Engineer: The target is a bacterial 4-oxalocrotonate tautomerase, with this sequence: MPLLRIDMIEGRSDEDLQRLLDTVQSCVVEAFGVPETDRYQIVHEHKPGRMVFLDTGLGFTRSDQMISIQFFTSPRTHVEKMKVYKLLAENLEHTCGLDPNDLLISVFTNREEDWSFAQGEAQYVTGRLP

The starting design is an antibody Fv: VH: QVQLTESGPGLVAPSQSLSITCTVSGFSLTDYDVHWVRQPPGKGLEWLVVIWVFGDTDYNSALKSRLSISKDNSKSQVFLKMNSLQTDDTAMYYCARGYRMDYWGQGTTLTVSS VL: DIELTQSPATLSVTPGDSVSLSCRASQSVSNKLHWYQQKSHESPRLLIKYISTLLSGIPSRFSGSGSGTDFTLSINSVETEDFGMYFCQQSTNTPWTFGGGTKLEIK

Here is the predicted structure of the unmutated complex.
């Protein structure tokens, strides 16, 4: 199960956001092989100046269109992670015009016991989810 | 290799409808949006319409009432229709790939003349 | 609609000269400003994306700069194959718009 926190500077229209979120979901489904219904996306829009991303000495330039995607997910393989990084960079550029220099991705791995979807139950642990 | 090829009627009378097909190869319409852009003879470029990967569309606001766009992902084809043609619709019509329009077709000429 | 104003309309130069072409937007386009070259009887060719990023295969004599509303395409030491039309284009808001173009021609 991937839960995504998506941080961006404010200013995108509702239509642009919808396309962005649909693109991200399509990339996650293809890379991780999860069902389309495994979709949890939280968008945080920030005022100008509230996201400070430098380049870690790598020599690329970011703009006010920058996006950070944090994955909170059950374990993913090296191959799956490389695939989702590539698909997100390519498809967000293709469909949303996001400069690949503006995309930061980080992945946090958790376990089945770290999920409670509702009712105070850990549904993977109790077996209501496989 | 990425290719886009436009095909259309060439010559059309005023008040008729235009139908142009963009056939693509080297990429999938499930991965890339396609745009239509026109260029009247000796003039600049005018963006007309886009069909996005998921099938949603955006139109040039001045032409929206006369334009429609659709696609068939399995045939790798994008279709442009324009109704109520006028002589000032005479132009080269291009299709182009992707948000940044990095690949263009060779264009097809439309002449609207009585 | 976002208007893009290019200047000059025509620029006559000798090969070896260095030139700058201007594009001014009627409102901020952030970094979604792109440059195209169009030679006679050819389709437009994307040169530069996101203000300053050269496409693969574009010579390093081309560069882009600017921010917000004011943008510049620079050609250091113009070569004979560089003559033609140059357009800026914004992809910030629909409808997407092009500038009117700058014709680079031999003096």
């Amino acid at each position: 199960m991937p839960l995504l926190r998506i941080d961006m500077i404010e200013g995108r229209s509702d239509e642009d956001l919808q396309r962005l979120l649909d693109t991200v979901q399509s990339c996650v489904v293809e890379a991780f092989g999860v069902p389309e219904t495994d979709r949890y996306q939280i968008v945080h829009e920030h005022k100008p100046g509230r996201m400070v991303f430098l380049d870690t000495g790598l020599g690329f330039t970011r703009s006010d269109q920058m996006i950070s995607i944090q994955f909170f997910t059950s374990p993913r393989t090296h191959v799956e992670k490389m695939k989702v990084y590539k698909l997100l960079a390519e498809n967000l550029e293709h469909t949303c015009g996001l400069d690949p220099n503006d995309l930061l991705i980080s992945v946090f791995t958790n376990r089945e016991e770290d999920w409670s979807f509702a009712q105070g139950e850990a549904q993977y642990v109790t077996g209501r989810l496989p | 290799q990425v290719q886009l090829t436009e095909s259309g009627p060439g010559l059309v009378a005023p008040s008729q409808s235009l139908s142009i097909t963009c056939t693509v190869s080297g990429f999938s319409l499930t991965d890339y949006d396609v745009h239509w852009v026109r260029q009247p003879p000796g003039k600049g470029l005018e963006w007309l319409v886009v069909i996005w990967v998921f099938g949603d569309t955006d139109y040039n606001s001045a032409l929206k009432s006369r334009l429609s766009i659709s696609k068939d992902n399995s045939k790798s084809q994008v279709f442009l229709k324009m109704n109520s043609l006028q002589t000032d619709d005479t132009a080269m019509y291009y299709c182009a790939r992707g948000y940044r329009m990095d690949y263009w077709g060779q264009g097809t000429t439309l002449t609207v003349s009585s | 609609d976002i208007e893009l104003t290019q200047s000059p309309a025509t620029l006559s130069v000798t090969p070896g000269d260095s030139v700058s072409l201007s594009c001014r937007a009627s409102q901020s386009v952030s970094n979604k400003l792109h440059w195209y070259q169009q030679k006679s009887h050819e389709s437009p060719r994307l040169l530069i994306k996101y203000i300053s990023t050269l496409l693969s295969g574009i010579p390093s004599r081309f560069s882009g700069s600017g921010s917000g509303t004011d943008f510049t395409l620079s050609i250091n030491s113009v070569e004979t194959e560089d003559f033609g039309m140059y357009f800026c284009q914004q992809s910030t808001n629909t409808p997407w718009t092009f500038g009117g173009g700058t014709k680079l021609e031999i003096k």

How does it sit?

Analyst: Every structure and binding effect we discuss is computed, not measured. Numbering is sequential along each chain; binder residues carry VH or VL, and the rest are the target's.

The site centers on a helix end and the following loop, E93 to D99. VH Y32 hydrogen-bonds to H94, VH V53 rests against T95, and VH Y99 makes a backbone-to-backbone hydrogen bond with H94 while covering T95 to G97. VH R100 and VL K49 form salt bridges with E93, and VL Y50 lies along the loop.

On one flank, VH W52 and VH D56 meet R19, and VH F54 lies against D22 and T23. On the other, VL S30 hydrogen-bonds to D64, and VL N31 to S63 and D102.

Engineer: What happens with VL Y50F and VL T92Q?

Analyst: VL Y50, in CDR-L2, touches E93 and G97 to D99, hydrogen-bonding to E93 and the G97 backbone. VL T92 has no lasting contact. The mutant is superior by the score and becomes the incumbent. VL F50 keeps the packing without the hydroxyl's bonds, and VL Q92 grazes Q65. VL N31 gains a hydrogen bond to D99, while VL K32 loses one to the C96 backbone. The hydroxyl seems dispensable, though neither substitution can take sole credit.

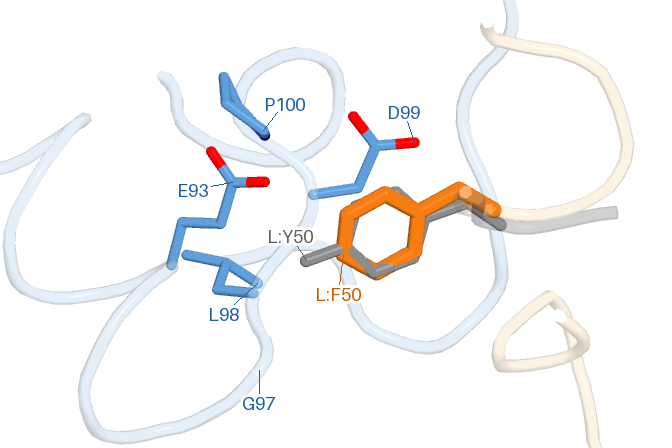
VL Y50F beside E93 and G97 to P100, with the old side chain gray, the new one orange and target residues blue. Here and below, any dashes link polar atoms that lie close in one sampled model; the description keeps to bonds found in a majority of the models.

Engineer: And VL N31D with VL F50N?

Analyst: VL N31, in CDR-L1, touches S63 and hydrogen-bonds to D99; VL F50 covers E93 and the loop. The calculation strongly disfavors this mutant and cannot place it reliably. Adding negative charge near D99 and D102 could be costly, as could removing the ring.

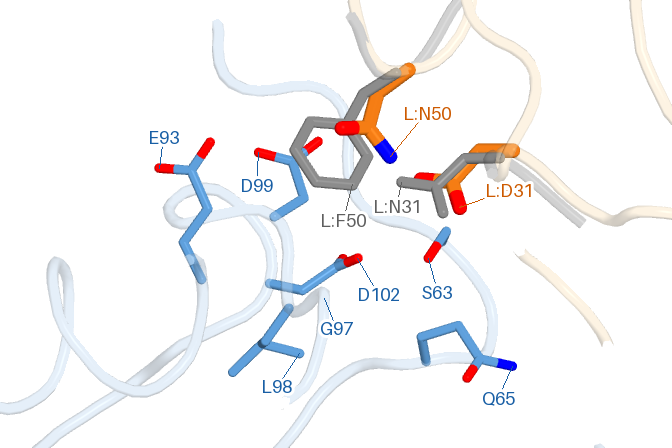
VL N31D and VL F50N, overlaid on the incumbent's pose, near S63, E93, D99 and D102.

Engineer: What about VH V53N with VL F50L?

Analyst: VH V53, in CDR-H2, sits against T95, and VL F50 against E93 and G97 to D99. This pair is far inferior by the score. With no dependable pose, I can only infer that a polar amide or a missing ring spoils the packing.

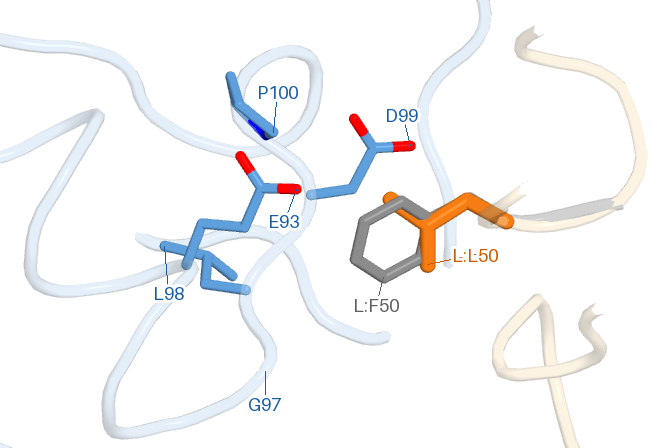
VL F50L, overlaid on the incumbent's pose, near E93 and G97 to P100.

Engineer: How does VH F54L fare alone?

Analyst: VH F54 lies on the helix at D22 and T23. Leucine is heavily disfavored by the calculation, and its contacts are uncertain. Being hydrophobic is apparently not enough here; a branched chain may fit this surface less well than a flat ring.

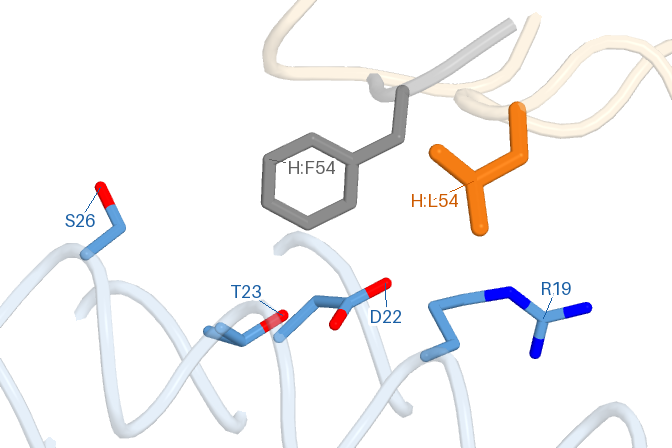
VH F54L beside R19, D22, T23 and S26.

Engineer: What do VH D31Q and VH R100T do?

Analyst: VH D31, in CDR-H1, brushes H94 and T95, while VH R100, in CDR-H3, has its salt bridge with E93. The calculation favors the mutant, so both substitutions join the incumbent. VH Q31 lightly touches N91, H94 and T95, VH T100 only grazes E93, and VL N31 loses its bond to D99. These contacts don't explain the gain. Removing an acid near the target's E30 may help, but that is conjecture.

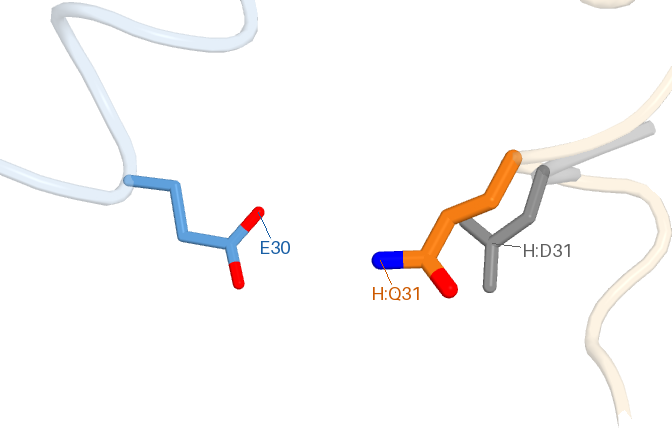
VH D31Q with the target's E30.

Engineer: And shortening that side chain, VH Q31N?

Analyst: VH Q31 only skims N91, H94 and T95. The result is about level by the score, and the incumbent stays. VH N31 no longer reaches N91, and VH Y99 loses its packing against H94. Either neutral amide seems acceptable at this edge.

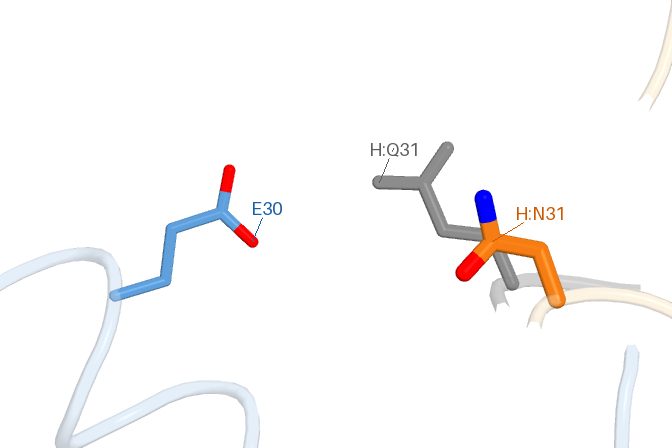
VH Q31N with the target's E30.

Engineer: What of VH Q31D with VH V53S?

Analyst: VH Q31 has those light contacts, and VH V53 rests on T95. The mutant is far inferior by the score, with no trustworthy placement. Earlier designs hold a pose with VH D31, so suspicion falls on swapping valine for a small polar residue, though the restored acid may contribute.

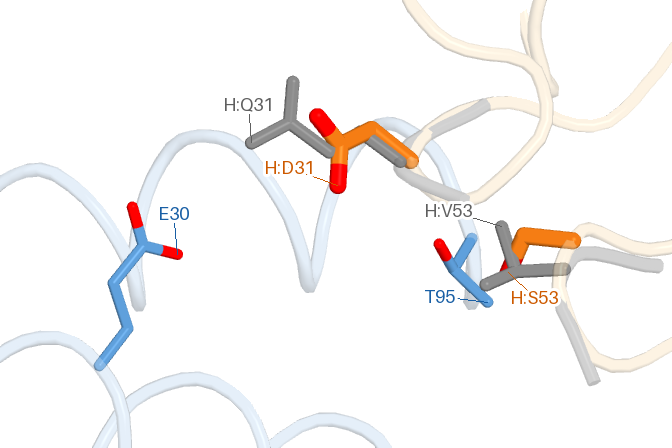
VH Q31D and VH V53S with E30 and T95.

Engineer: How about VH Y32G and VH Y99N?

Analyst: Both tyrosines touch and hydrogen-bond to H94, and VH Y99 also covers C96 and G97. The calculation disfavors the pair by a wide margin. VH G32 makes no stable contact. VH N99 keeps the backbone bond and still touches H94 and G97, but loses C96. The backbone bond probably cannot make up for losing the rings around the helix end.

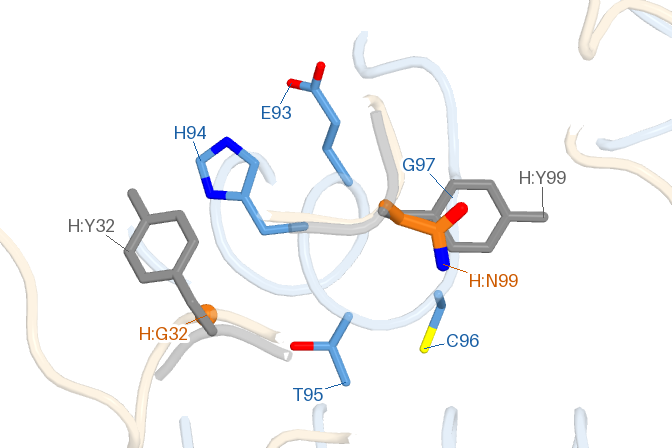
VH Y32G and VH Y99N around E93 to G97.

Engineer: And VH D56G with VL S30A?

Analyst: VH D56 forms a salt bridge with R19, and VL S30 hydrogen-bonds to D64. By the score, this mutant is greatly inferior. VH G56 loses steady contact, and VL A30 merely rests against Q65. Each flank gives up a polar anchor, and likely at least one of them matters.

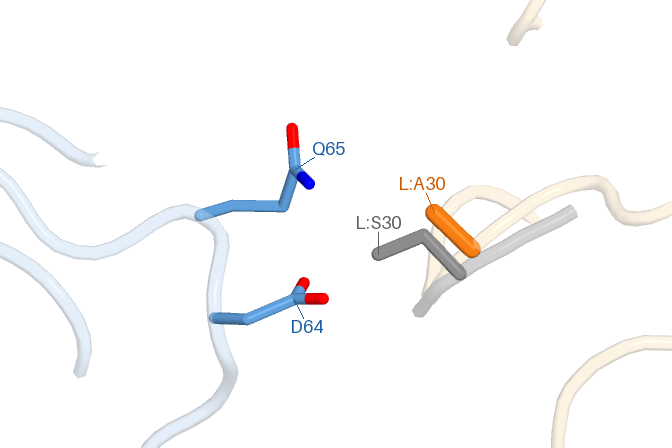
VL S30A beside D64 and Q65.

Engineer: What comes of VH F54R with VH T100N?

Analyst: VH F54 covers D22 and T23, and VH T100 grazes E93. The calculation has no real preference, so the incumbent stands. VH R54 touches Q18 and forms a salt bridge with D22, while VH N100 hydrogen-bonds to E93. T95 loses VH V53 but gains packing from VH Y99 and a bond from the VH Q31 backbone, and VL N31 bonds to D99 again. New polar contacts may offset the lost ring, which leucine's side chain cannot offer.

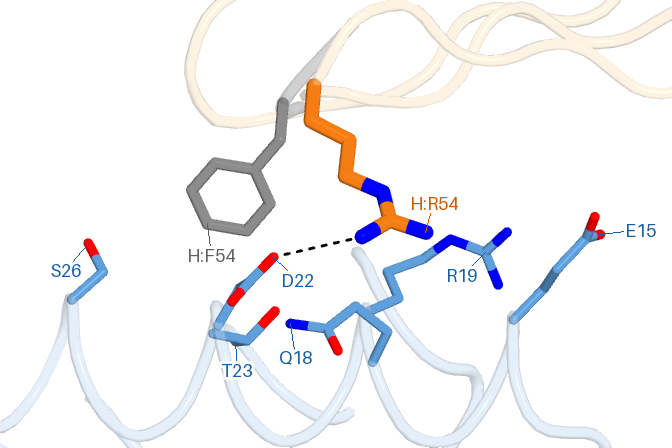
VH F54R near Q18, R19, D22 and T23.

Engineer: What about VH D33S with VL N31D?

Analyst: VH D33 brushes H94 and T95; VL N31 hydrogen-bonds to S63 and D102. This mutant is strongly disfavored by the calculation. VH S33 grazes only H94. VL D31 still touches S63, but loses those bonds and sits close to D99 and D102. Repulsion between acids is the likely cost, despite a new bond from VL K32 to the G97 backbone.

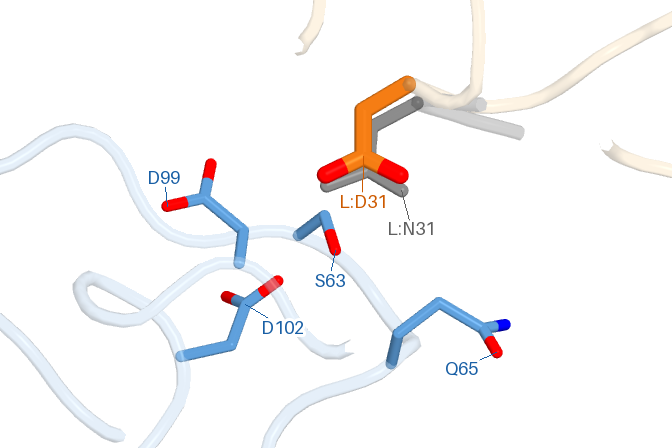
VL N31D among S63, Q65, D99 and D102.

Engineer: And VH Y99L with VL N31Y?

Analyst: VH Y99 covers H94, C96 and G97, and VL N31 bonds to S63 and D102. The pair comes out far inferior by the score, and no reliable pose emerges. Leucine may cover the helix end poorly, or tyrosine may be too bulky for the asparagine's place.

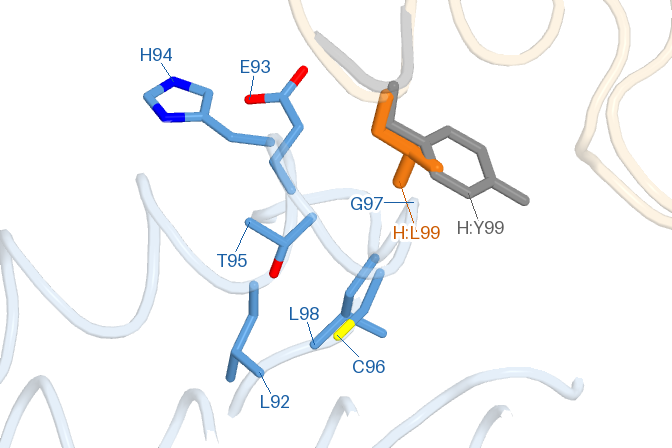
VH Y99L, overlaid on the incumbent's pose, along L92 to L98.

Engineer: How do VH Y32E and VL F50P fare?

Analyst: VH Y32 holds H94, and VL F50 lies over E93, G97 and D99. The calculation sharply disfavors the mutant and leaves its placement unresolved. Plausible causes include the lost rings, another acid facing an acidic site, and proline's constraint on the backbone.

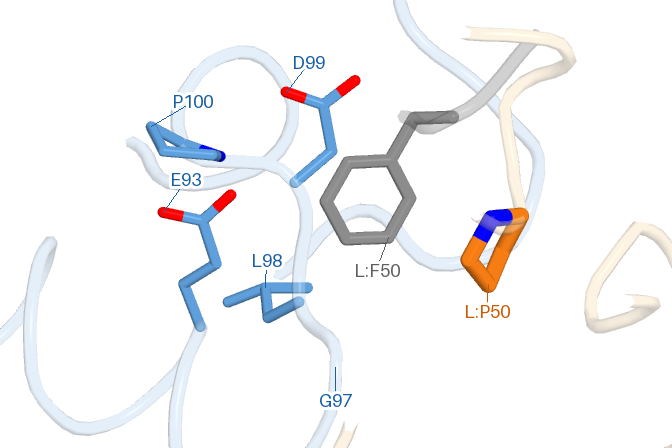
VL F50P beside E93 and G97 to P100.

Engineer: What happens with VH W52S and VH D56K?

Analyst: VH W52 lies against R19 and T95, and VH D56 pairs with R19's charge. The mutant is inferior by the score. VH S52 has no lasting contact, and VH K56 forms a salt bridge with E15 instead. VH F54 loses T23, while VH T100 gains packing and a hydrogen bond at E93. The new contacts apparently fall short of replacing the hold on R19.

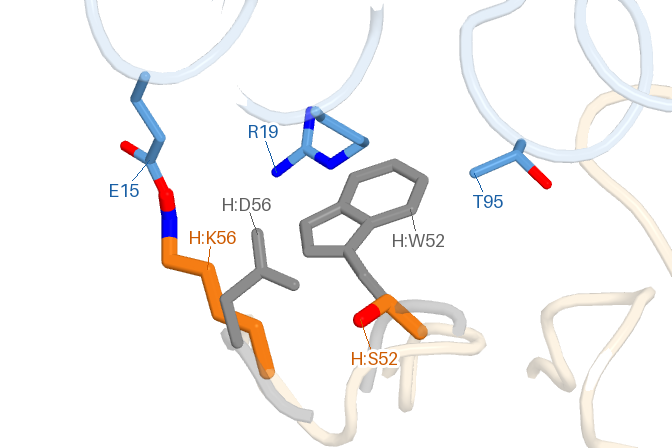
VH W52S and VH D56K with E15, R19 and T95.

Engineer: And VH D33N alone?

Analyst: VH D33, in CDR-H1, just brushes H94 and T95. The substitution is favored by the calculation and enters the incumbent. VH N33 makes the same light contacts, so they offer no explanation. Asparagine keeps aspartate's size without its charge, which may suit a site so rich in acids.

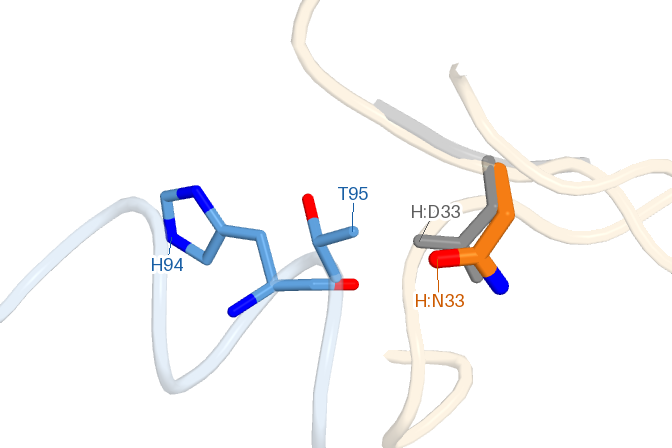
VH D33N beside H94 and T95.

Engineer: What about VH N33T with VH G98L?

Analyst: VH N33 skims H94 and T95, and VH G98, in CDR-H3, skims H94. The calculation disfavors this pair. VH T33 grazes only H94, VH L98 presses against it, and VH Y32 loses its hydrogen bond there. The added bulk may disturb the fit around the histidine, though losing the asparagine could also count.

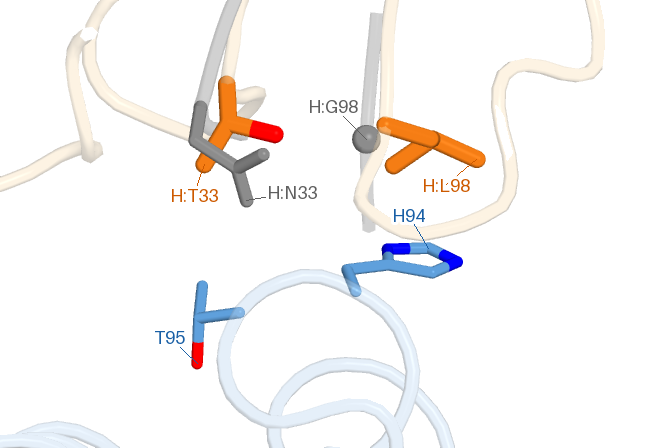
VH N33T and VH G98L beside H94 and T95.

Engineer: And VH Y32F with VL F50L?

Analyst: VH Y32 touches and hydrogen-bonds to H94; VL F50 covers E93, G97 and D99. By the score, the mutant is inferior. VH F32 keeps the packing without the bond, and VL L50 retains only D99. VL N31 loses its bond to D102, although VH Y99 gains T95 and VL K32 bonds to the C96 backbone. The missing hydroxyl, the reduced loop coverage or both may be responsible.

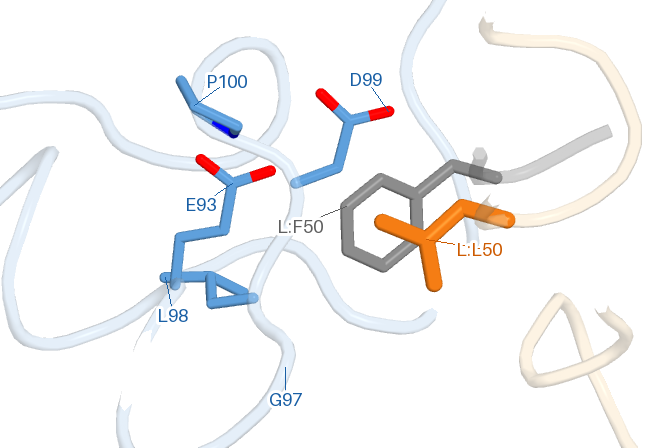
VL F50L beside E93 and G97 to P100.

Engineer: Which design is best overall?

Analyst: The incumbent carrying VH D31Q, VH D33N, VH R100T, VL Y50F and VL T92Q. It is far superior to the start by the score, and its interface is predicted with moderate confidence.

Its sequence is: VH: QVQLTESGPGLVAPSQSLSITCTVSGFSLTQYNVHWVRQPPGKGLEWLVVIWVFGDTDYNSALKSRLSISKDNSKSQVFLKMNSLQTDDTAMYYCARGYTMDYWGQGTTLTVSS VL: DIELTQSPATLSVTPGDSVSLSCRASQSVSNKLHWYQQKSHESPRLLIKFISTLLSGIPSRFSGSGSGTDFTLSINSVETEDFGMYFCQQSQNTPWTFGGGTKLEIK

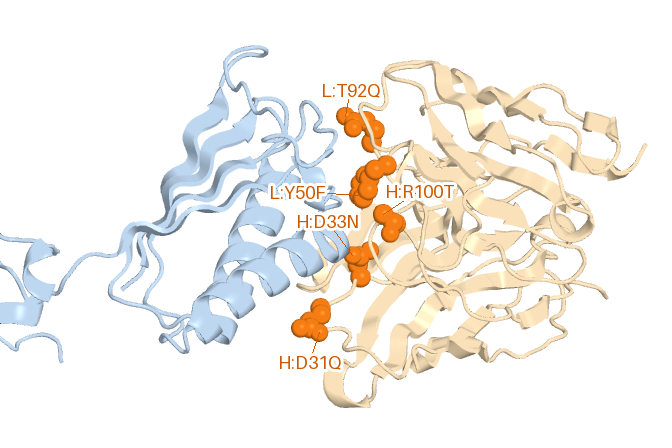
The final complex, target pale blue and binder pale orange, with side chains that differ from the start as orange spheres.

Engineer: So what does this target want from a binder?

Analyst: The predictions favor aromatic cover from E93 to D99: tyrosines at VH 32 and VH 99, and a ring at VL 50, where no hydroxyl seems needed. Beside them, the best design keeps nonpolar VH V53 on T95, small VH G98 near H94 and positive VL K49 at E93.

On the flanks, they favor tryptophan at VH 52 and an acid at VH 56 for R19, with small, neutral hydrogen-bonders at VL 30 and VL 31. VH 54 suits phenylalanine; arginine is comparable alongside VH T100N, while leucine fares badly. Neutral amides suit the lightly touching VH 31 and VH 33, and the VH R100 salt bridge appears expendable.

They argue against acids at VL 31 or VH 33, polar residues at VH 53, and stripping the central rings or the partners of R19. Most of these preferences come from paired substitutions, so the clearest single-position lessons are asparagine over aspartate at VH 33 and phenylalanine over leucine at VH 54.